# A nanobody against a nuclear transport factor 2 family protein

The target was a nuclear transport factor 2 family protein from an unclassified Rhodoblastus, possibly a single domain of it.

Target sequence: MQSDDALHRLGAVDREMIEHRLRTIFERRAEGDIPGMLEYAAEDILYSTRGNWTLYPFVQTVRGKEAVRKILATVDVMYENFGSNIHELVIDGDRAALHRTSHLRNRGTGERIAIDVCDFARFRDGLIVEFAEYPDSAALMR

Starting nanobody: DVQLVESGGGLVQPGGSLRLSCAASESLSNIVVLAWYRQGPGEQRELVAVILLDDFAKYADSVKGRFTISRDNAKNMVYLLMSNLRPEDTAVYYCNRFLQEPWGQGTQVTVSS

The predicted pose of the binder on its target:
């Protein structure tokens, strides 16, 4: 009983849960389902978008689900999101790193763009407590 | 297409203040990103300040602490309050939806003794 619980905590189930939740979040992003994405976010989540703010106006760090909801909704007014192709996903304990291509359309210009993004996430008790994305800021100018 | 019209520029002495205005042709509740840019003689246009729909504002280092961007949704206006002006703030100032064509005519700010 104790070793089964310890294996559970060390192991494959936590990794499988983290991978499932991350992939689900990006699927929900592509559907425009912001409330569904936030189902897996901690109430005091720290959410960062990194890069050159002079090229991408959403470069900032916010705390809390409501702040994240507002930023994602605001980004959706400017860009239509068609989802991401996840190329690599590395999970080490409670942390994950991703490399993905995000597929967008700038609603103002009509131009479709594909950008590379790297992300880092930290989980606690099945919820994301930290999420940092690093998009190609220059590609987002277009 | 949203039209943004800048006004409020003028001649001011160093240390003085000005408030620039930007009138939007549509409700600001549908305009997520608004920014002020400036272009000095012979220079490239540079971003001065940005404001998002949730009131998050960000500033270039050269103006931080002296400039404040704000919006008034009731009046469909965006403002740039400029304080403690310096000669290097001399430029044509533009209001924009963040690097979106077309650009307005801008408003000239001249800071000189």
């Amino acid at each position: 009983m104790q070793s089964d619980d310890a294996l559970h905590r060390l192991g494959a189930v936590d990794r499988e849960m983290i991978e499932h939740r991350l992939r689900t979040i990006f699927e929900r992003r592509a559907e425009g389902d912001i409330p569904g994405m936030l189902e897996y976010a901690a109430e005091d989540i720290l959410y960062s978008t990194r890069g050159n703010w002079t090229l991408y106006p959403f470069v900032q760090t916010v705390r809390g689900k409501e702040a994240v909801r507002k930023i994602l909704a605001t980004v959706d007014v400017m860009y239509e999101n068609f989802g991401s192709n996840i190329h690599e996903l590395v999970i080490d304990g409670d942390r994950a790193a991703l490399h993905r291509t995000s597929h967008l359309r700038n609603r103002g210009t009509g131009e479709r763009i594909a950008i590379d993004v790297c992300d880092f996430a930290r989980f606690r008790d099945g919820l994301i407590v930290e999420f940092a994305e690093y998009p190609d800021s220059a590609a987002l100018m277009r | 297409d949203v039209q943004l019209v800048e006004s409020g520029g003028g001649l001011v002495q160093p240390g003085g203040s000005l408030r620039l205005s930007c009138a939007a042709s549509e409700s600001l509740s549908n305009i997520v990103v608004l920014a002020w840019y400036r272009q000095g003689p012979g220079e490239q246009r540079e971003l001065v300040a940005v404001i998002l729909l949730d009131d998050f504002a960000k500033y270039a280092d050269s103006v931080k602490g002296r400039f404040t961007i704000s919006r008034d949704n009731a009046k469909n206006m965006v403002y740039l309050l400029m304080s403690n002006l310096r000669p290097e703030d001399t430029a044509v100032y533009y209001c924009n939806r963040f690097l979106q064509e077309p650009w307005g005519q801008g408003t000239q700010v001249t800071v000189s003794s």

The site centred on target residues Trp53 to Gln60, which run from a helix through a loop into a strand, and on a neighbouring helix bearing Val77. The nanobody met it with all three CDRs and framework residue Leu47. Numbering is sequential along each chain, with no antibody scheme applied. Every structure and effect described here was computed, and none was measured.

## Val33→Gln, Tyr59→Phe and Phe98→Lys

In the starting binder, CDR1 Val33 rested on target Pro57, CDR2 Tyr59 grazed target Trp53, and CDR3 Phe98 covered target residues Thr54 to Pro57. With all three replaced, the complex was predicted to form far less readily. No reliable pose emerged, perhaps because two nonpolar partners of the proline had become polar.

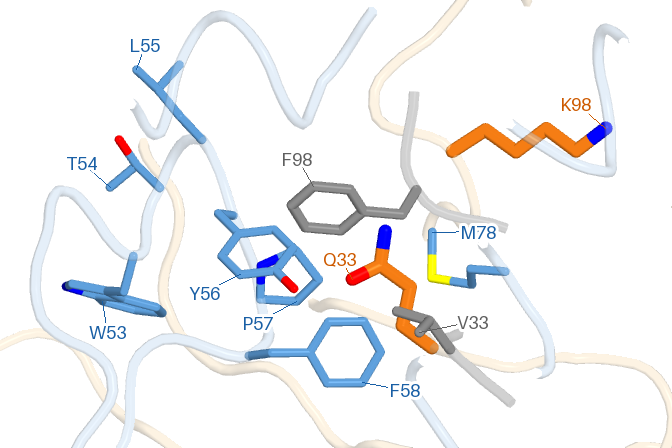
Phe98→Lys and Val33→Gln beside target Thr54, Leu55, Tyr56 and Pro57, with old side chains gray, new ones orange and the target's blue. These views use one predicted model apiece and draw its polar contacts as dashes; the discussion ignores those that don't recur across predictions.

## Asp54→Asn and Lys58→Gln

In CDR2, Asp54 brushed target Lys70 and Ile71, while Lys58 lay against target Trp53 and hydrogen-bonded to the target's Val59 backbone. The variant showed a predicted gain in affinity and became the current lead. Gln58 kept both contacts and added a bond to the target's Pro57 backbone, whereas Asn54 made only glancing contacts. An amide can both donate and accept hydrogen bonds, which may suit exposed backbone, though neither substitution was tested alone.

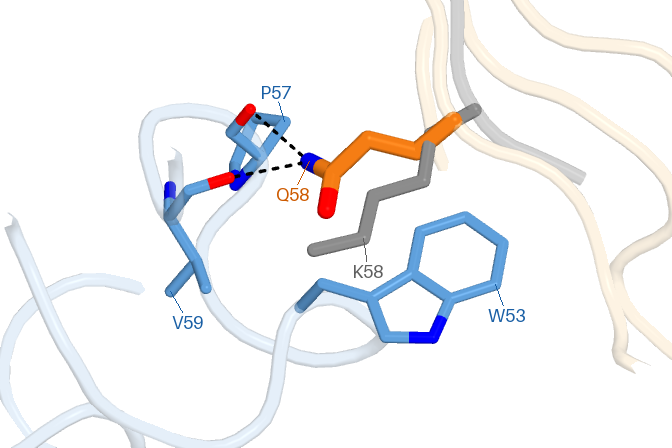
Lys58→Gln with target Trp53, Pro57 and Val59.

## Val32→Tyr

Val32 of CDR1 sat against target Phe58, Val77 and Met78. Tyrosine here pushed predicted binding downward. The variant had no dependable pose, and the ring was probably too large for this nonpolar niche.

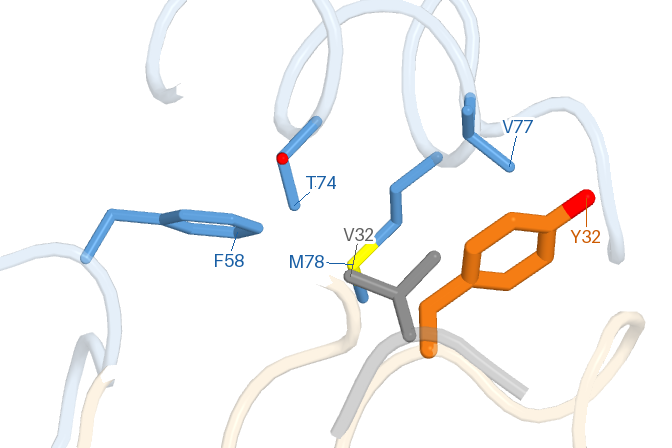
Val32→Tyr, overlaid on the lead's pose, with target Phe58, Val77 and Met78.

## Phe56→Leu, Tyr59→Phe and Phe98→Leu

Binder Phe56, in CDR2, leaned on target Gln60, Tyr59 skimmed target Trp53, and Phe98 touched target Thr54, Leu55, Pro57 and Met141. The substitutions weakened modelled binding. Leu56 met target Ile71 instead, Phe59 behaved like the tyrosine, and Leu98 retained only Pro57. The lost coverage at position 98 was a plausible cause.

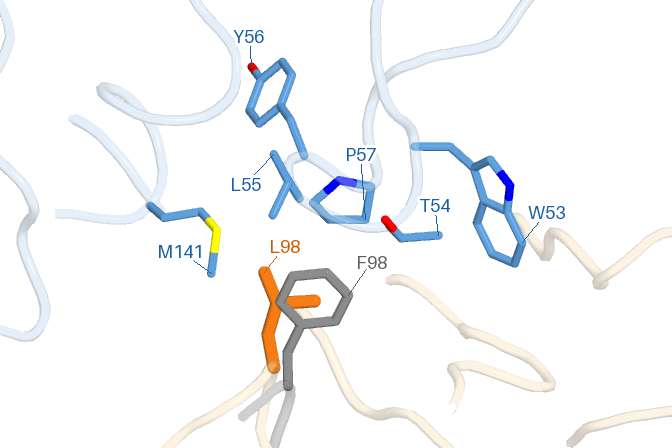
Phe98→Leu with target Thr54, Leu55, Pro57 and Met141.

## Leu53→Ser, Phe56→Asn and Gln58→Lys

In CDR2, Leu53 touched target Val77, Phe56 touched target Gln60, and Gln58 held its two bonds to target backbone. After these changes, the complex was expected to form less readily. Binder Asn56 and Asn54 both hydrogen-bonded to Gln60, but Ser53 only grazed target Thr74 and Lys58 made neither backbone bond. The new polar contacts apparently did not repay the losses.

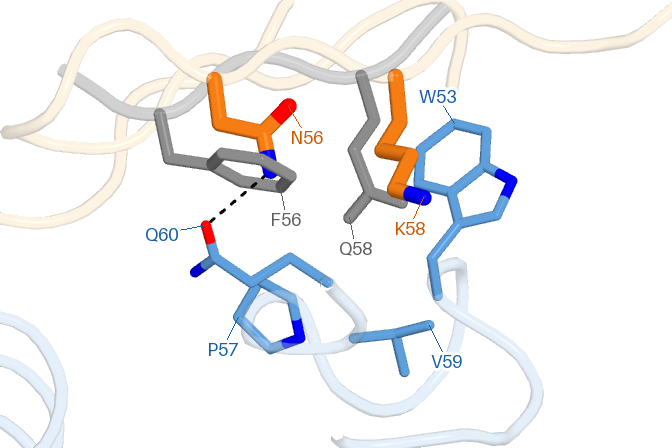
Gln58→Lys and Phe56→Asn with target Trp53, Pro57, Val59 and Gln60.

## Phe98→Tyr

Binder Phe98 lay across target Thr54, Leu55, Pro57 and Met141. The tyrosine variant showed essentially no change in predicted affinity and was not retained. Tyr98 hydrogen-bonded to the backbone of Thr54 and Leu55 but no longer packed against Thr54 or Met141, so gains and losses may have cancelled.

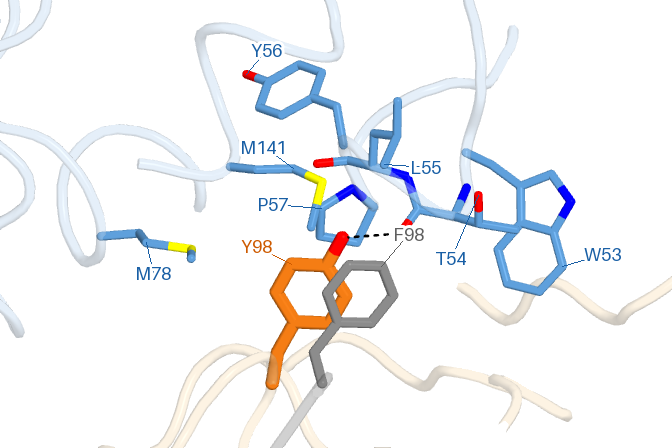
Phe98→Tyr with target Thr54, Leu55, Pro57 and Met141.

## Leu99→His

Leu99 of CDR3 rested on target Met141. Histidine moved predicted binding upward, and this variant became the current lead. His99 preserved the methionine contact and hydrogen-bonded to the target's Thr54 backbone. The likely advantage was a ring that could both pack and form a polar bond, which leucine's side chain cannot.

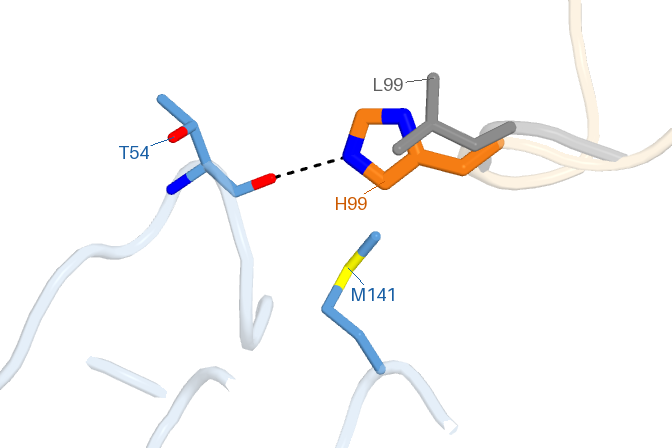
Leu99→His with target Thr54 and Met141.

## Leu52→Val, Leu53→Arg and Phe56→Trp

Within CDR2, Leu52 contacted target Pro57 and Phe58, Leu53 contacted target Val77, and Phe56 contacted target Gln60, Val62 and Ile71. Together the substitutions strengthened modelled binding, and all were carried forward.

The pose shifted. Val52 settled against the target helix at Thr74, Val77 and Met78, while Trp56 spanned target Pro57, Phe58, Lys70 and Thr74. Arg53 scarcely reached Val77. Binder Leu47 gained backbone hydrogen bonds to target Trp53 and Thr54, and binder Val32 exchanged target Phe58 for Arg107. A smaller residue at 52 may have let the broad indole bridge loop and helix, but the individual contributions were not separated.

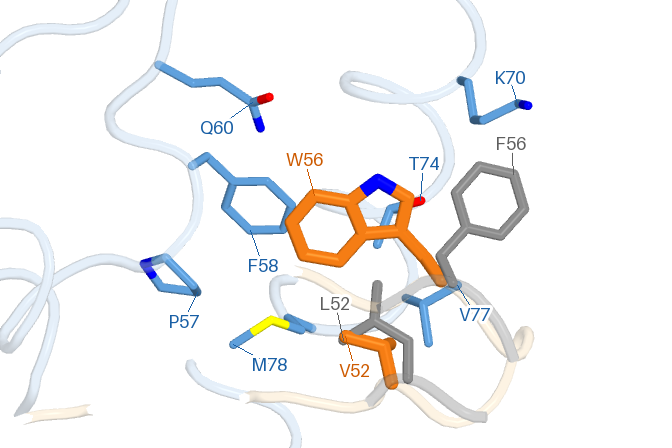
Phe56→Trp and Leu52→Val, with the earlier binder overlaid on the variant's pose, near target Pro57, Phe58, Thr74 and Met78.

## Trp56→Asn, Gln58→Arg and His99→Asn

Binder Trp56 bridged the target's loop and helix, Gln58 touched target Trp53 and now bonded to target Gln60, and His99 engaged target Thr54, Leu55 and Met141. With these three exchanged, the complex was predicted to form much less readily. No credible pose remained, possibly because two small amides could not replace the packing of two rings.

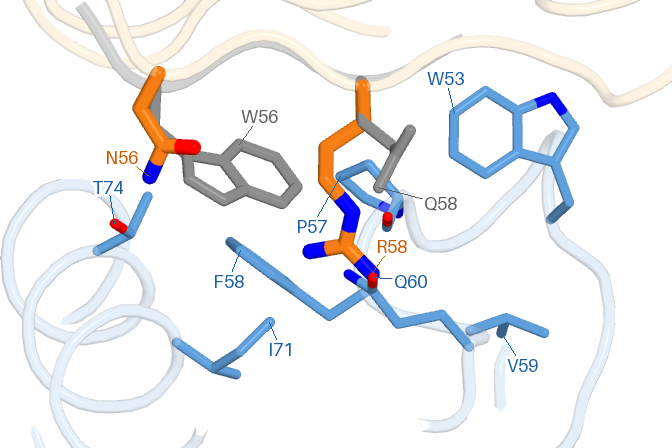
Trp56→Asn and Gln58→Arg, overlaid on the lead's pose, with target Trp53, Pro57, Phe58 and Gln60.

## Trp56→Asn and His99→Leu

Binder Trp56 covered target Pro57, Phe58, Lys70 and Thr74, and His99 bonded to the target's Thr54 backbone. This variant showed a large loss in computed affinity and had no reliable pose. Keeping Gln58 was therefore not enough. Since earlier leads had accommodated Leu99, suspicion fell mainly on the missing indole.

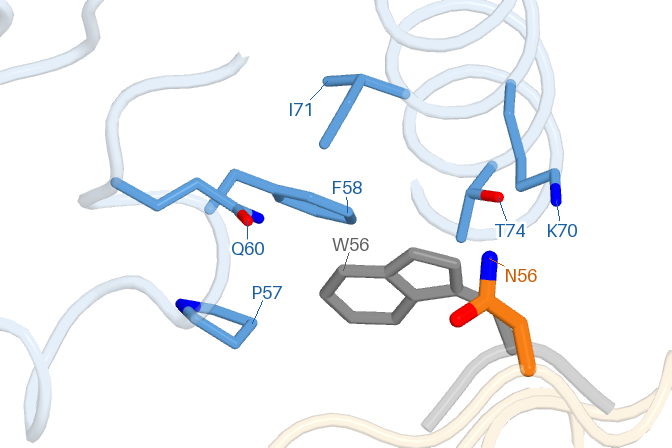
Trp56→Asn, overlaid on the lead's pose, with target Pro57, Phe58, Lys70 and Thr74.

## Val52→Phe and Gln58→Thr

Binder Val52 fitted against target Thr74, Val77 and Met78, and Gln58 reached target Trp53 and Gln60. The pair drove predicted binding sharply downward, leaving the pose uncertain. Phenylalanine may have crowded the helix, and threonine may have been too short to reach Gln60.

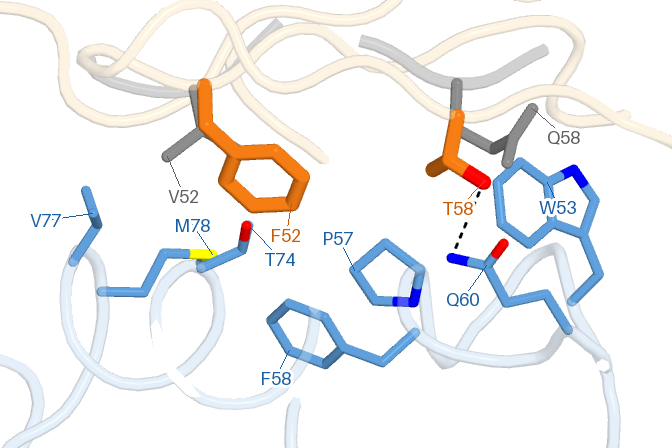
Val52→Phe and Gln58→Thr with target Trp53, Gln60, Thr74, Val77 and Met78.

## Val32→Tyr in the shifted pose

Binder Val32 now touched target Val77, Met78 and Arg107. The substitution greatly weakened modelled binding. Tyr32 kept only Val77, binder Leu47 lost both backbone bonds, and binder Trp56 left target Lys70. These distant losses suggested that the bulky ring had nudged the nanobody out of register.

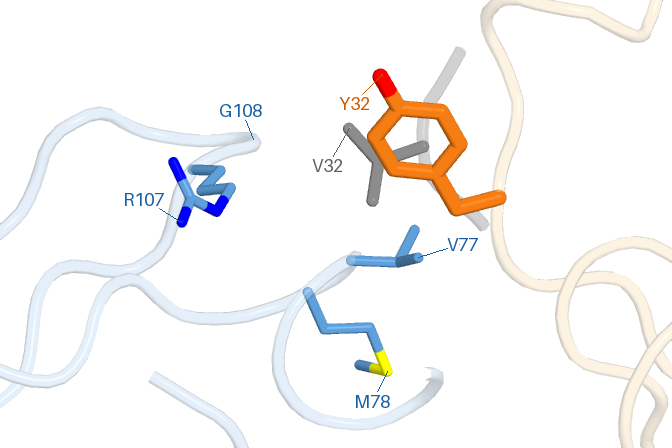
Val32→Tyr with target Val77, Met78 and Arg107.

## Val32→Leu, Val52→Ile and Asn54→Tyr

Binder Val32 and Val52 shared target Val77 and Met78, while Asn54 touched Val77 and hydrogen-bonded to target Thr74. With all three enlarged, the complex was expected to form far less readily. Ile52 added target Phe58, but Leu32 retained only Val77, Tyr54 found no stable partner, and binder Trp56 lost target Pro57. The helix face seemed to leave little room for added bulk.

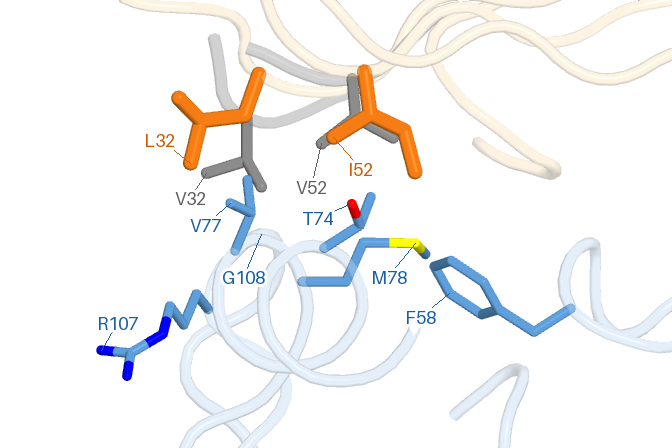
Val52→Ile and Val32→Leu with target Phe58, Thr74, Val77, Met78 and Arg107.

## Val50→Arg

Val50 of CDR2 rested on target Pro57. The arginine variant showed a steep loss in predicted affinity. Arg50 packed against target Trp53 and Pro57 and bonded to the target's Pro57 and Val59 backbone. However, binder Leu47 lost its backbone bonds and binder Gln58 its bond to target Gln60. The long, charged side chain probably made its contacts at the expense of more valuable ones.

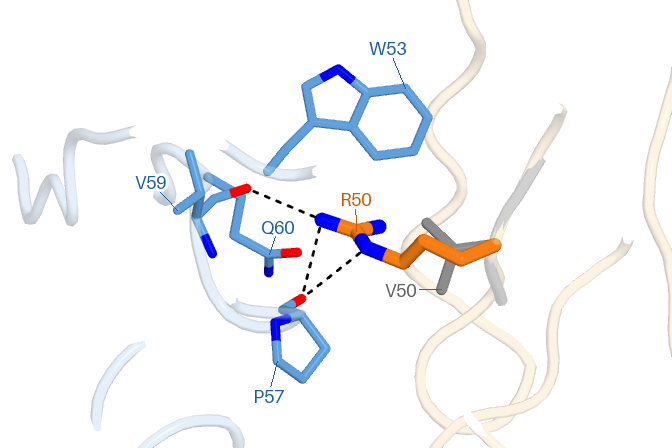
Val50→Arg, with the lead overlaid on the variant's pose, near target Trp53, Pro57, Val59 and Gln60.

## Asn54→Ser and Phe98→Met

Binder Asn54 bonded to target Thr74, and Phe98 lay on target Leu55 and Pro57. These substitutions pushed computed binding far downward. Ser54 merely brushed the helix, Met98 kept only Pro57, and binder Leu47 lost its bond to target Thr54. Either serine's shorter reach or the loss of a flat ring could have loosened the fit.

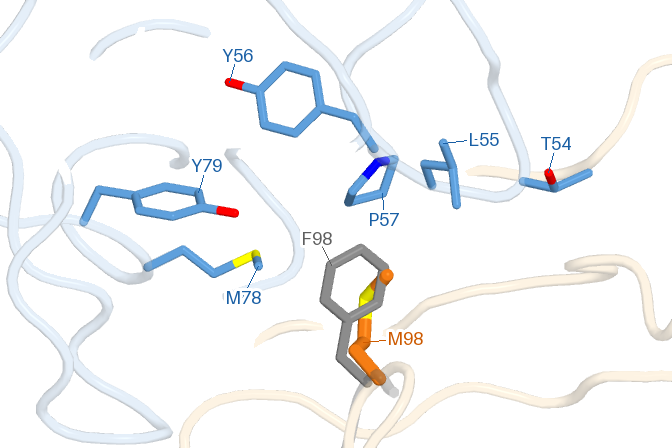
Phe98→Met with target Thr54, Leu55 and Pro57.

## The final design

The best design overall carried Leu52→Val, Leu53→Arg, Asp54→Asn, Phe56→Trp, Lys58→Gln and Leu99→His. It had a confidently modelled interface and was predicted to bind far better than the starting nanobody.

Final sequence: DVQLVESGGGLVQPGGSLRLSCAASESLSNIVVLAWYRQGPGEQRELVAVIVRNDWAQYADSVKGRFTISRDNAKNMVYLLMSNLRPEDTAVYYCNRFHQEPWGQGTQVTVSS

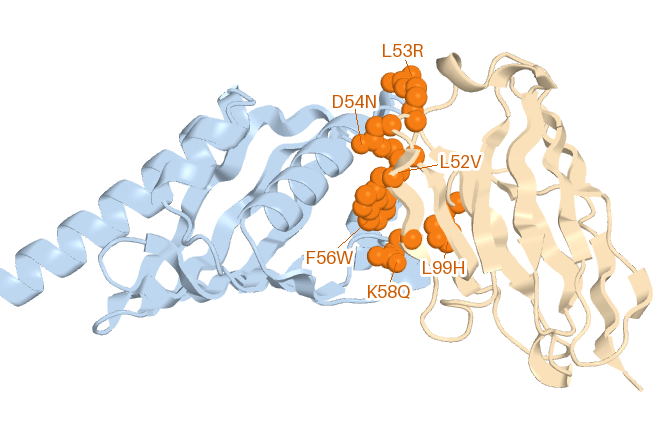
The final complex, with the target pale blue, the binder pale orange and the substituted side chains as orange spheres.

## What the target wants from a binder

The predictions favored compact nonpolar residues at binder positions 32 and 52, against target Val77 and Met78, and at 50, against target Pro57. They favored rings over the target loop: tryptophan at 56, bridging to the helix, and phenylalanine at 98, where tyrosine did about as well in an earlier lead.

Polar groups were favored where they complemented packing, with binder His99 bonding to the target's Thr54 backbone, Gln58 to target Gln60, and Asn54 to target Thr74. The support for His99 was the most direct, because the others entered together.

The changes to avoid were tyrosine at 32, arginine at 50 and, on evidence from combined substitutions only, added bulk at 52 or removal of the rings at 56 and 98. New contacts brought no predicted benefit when they cost the backbone bonds between binder Leu47 and target Trp53 and Thr54.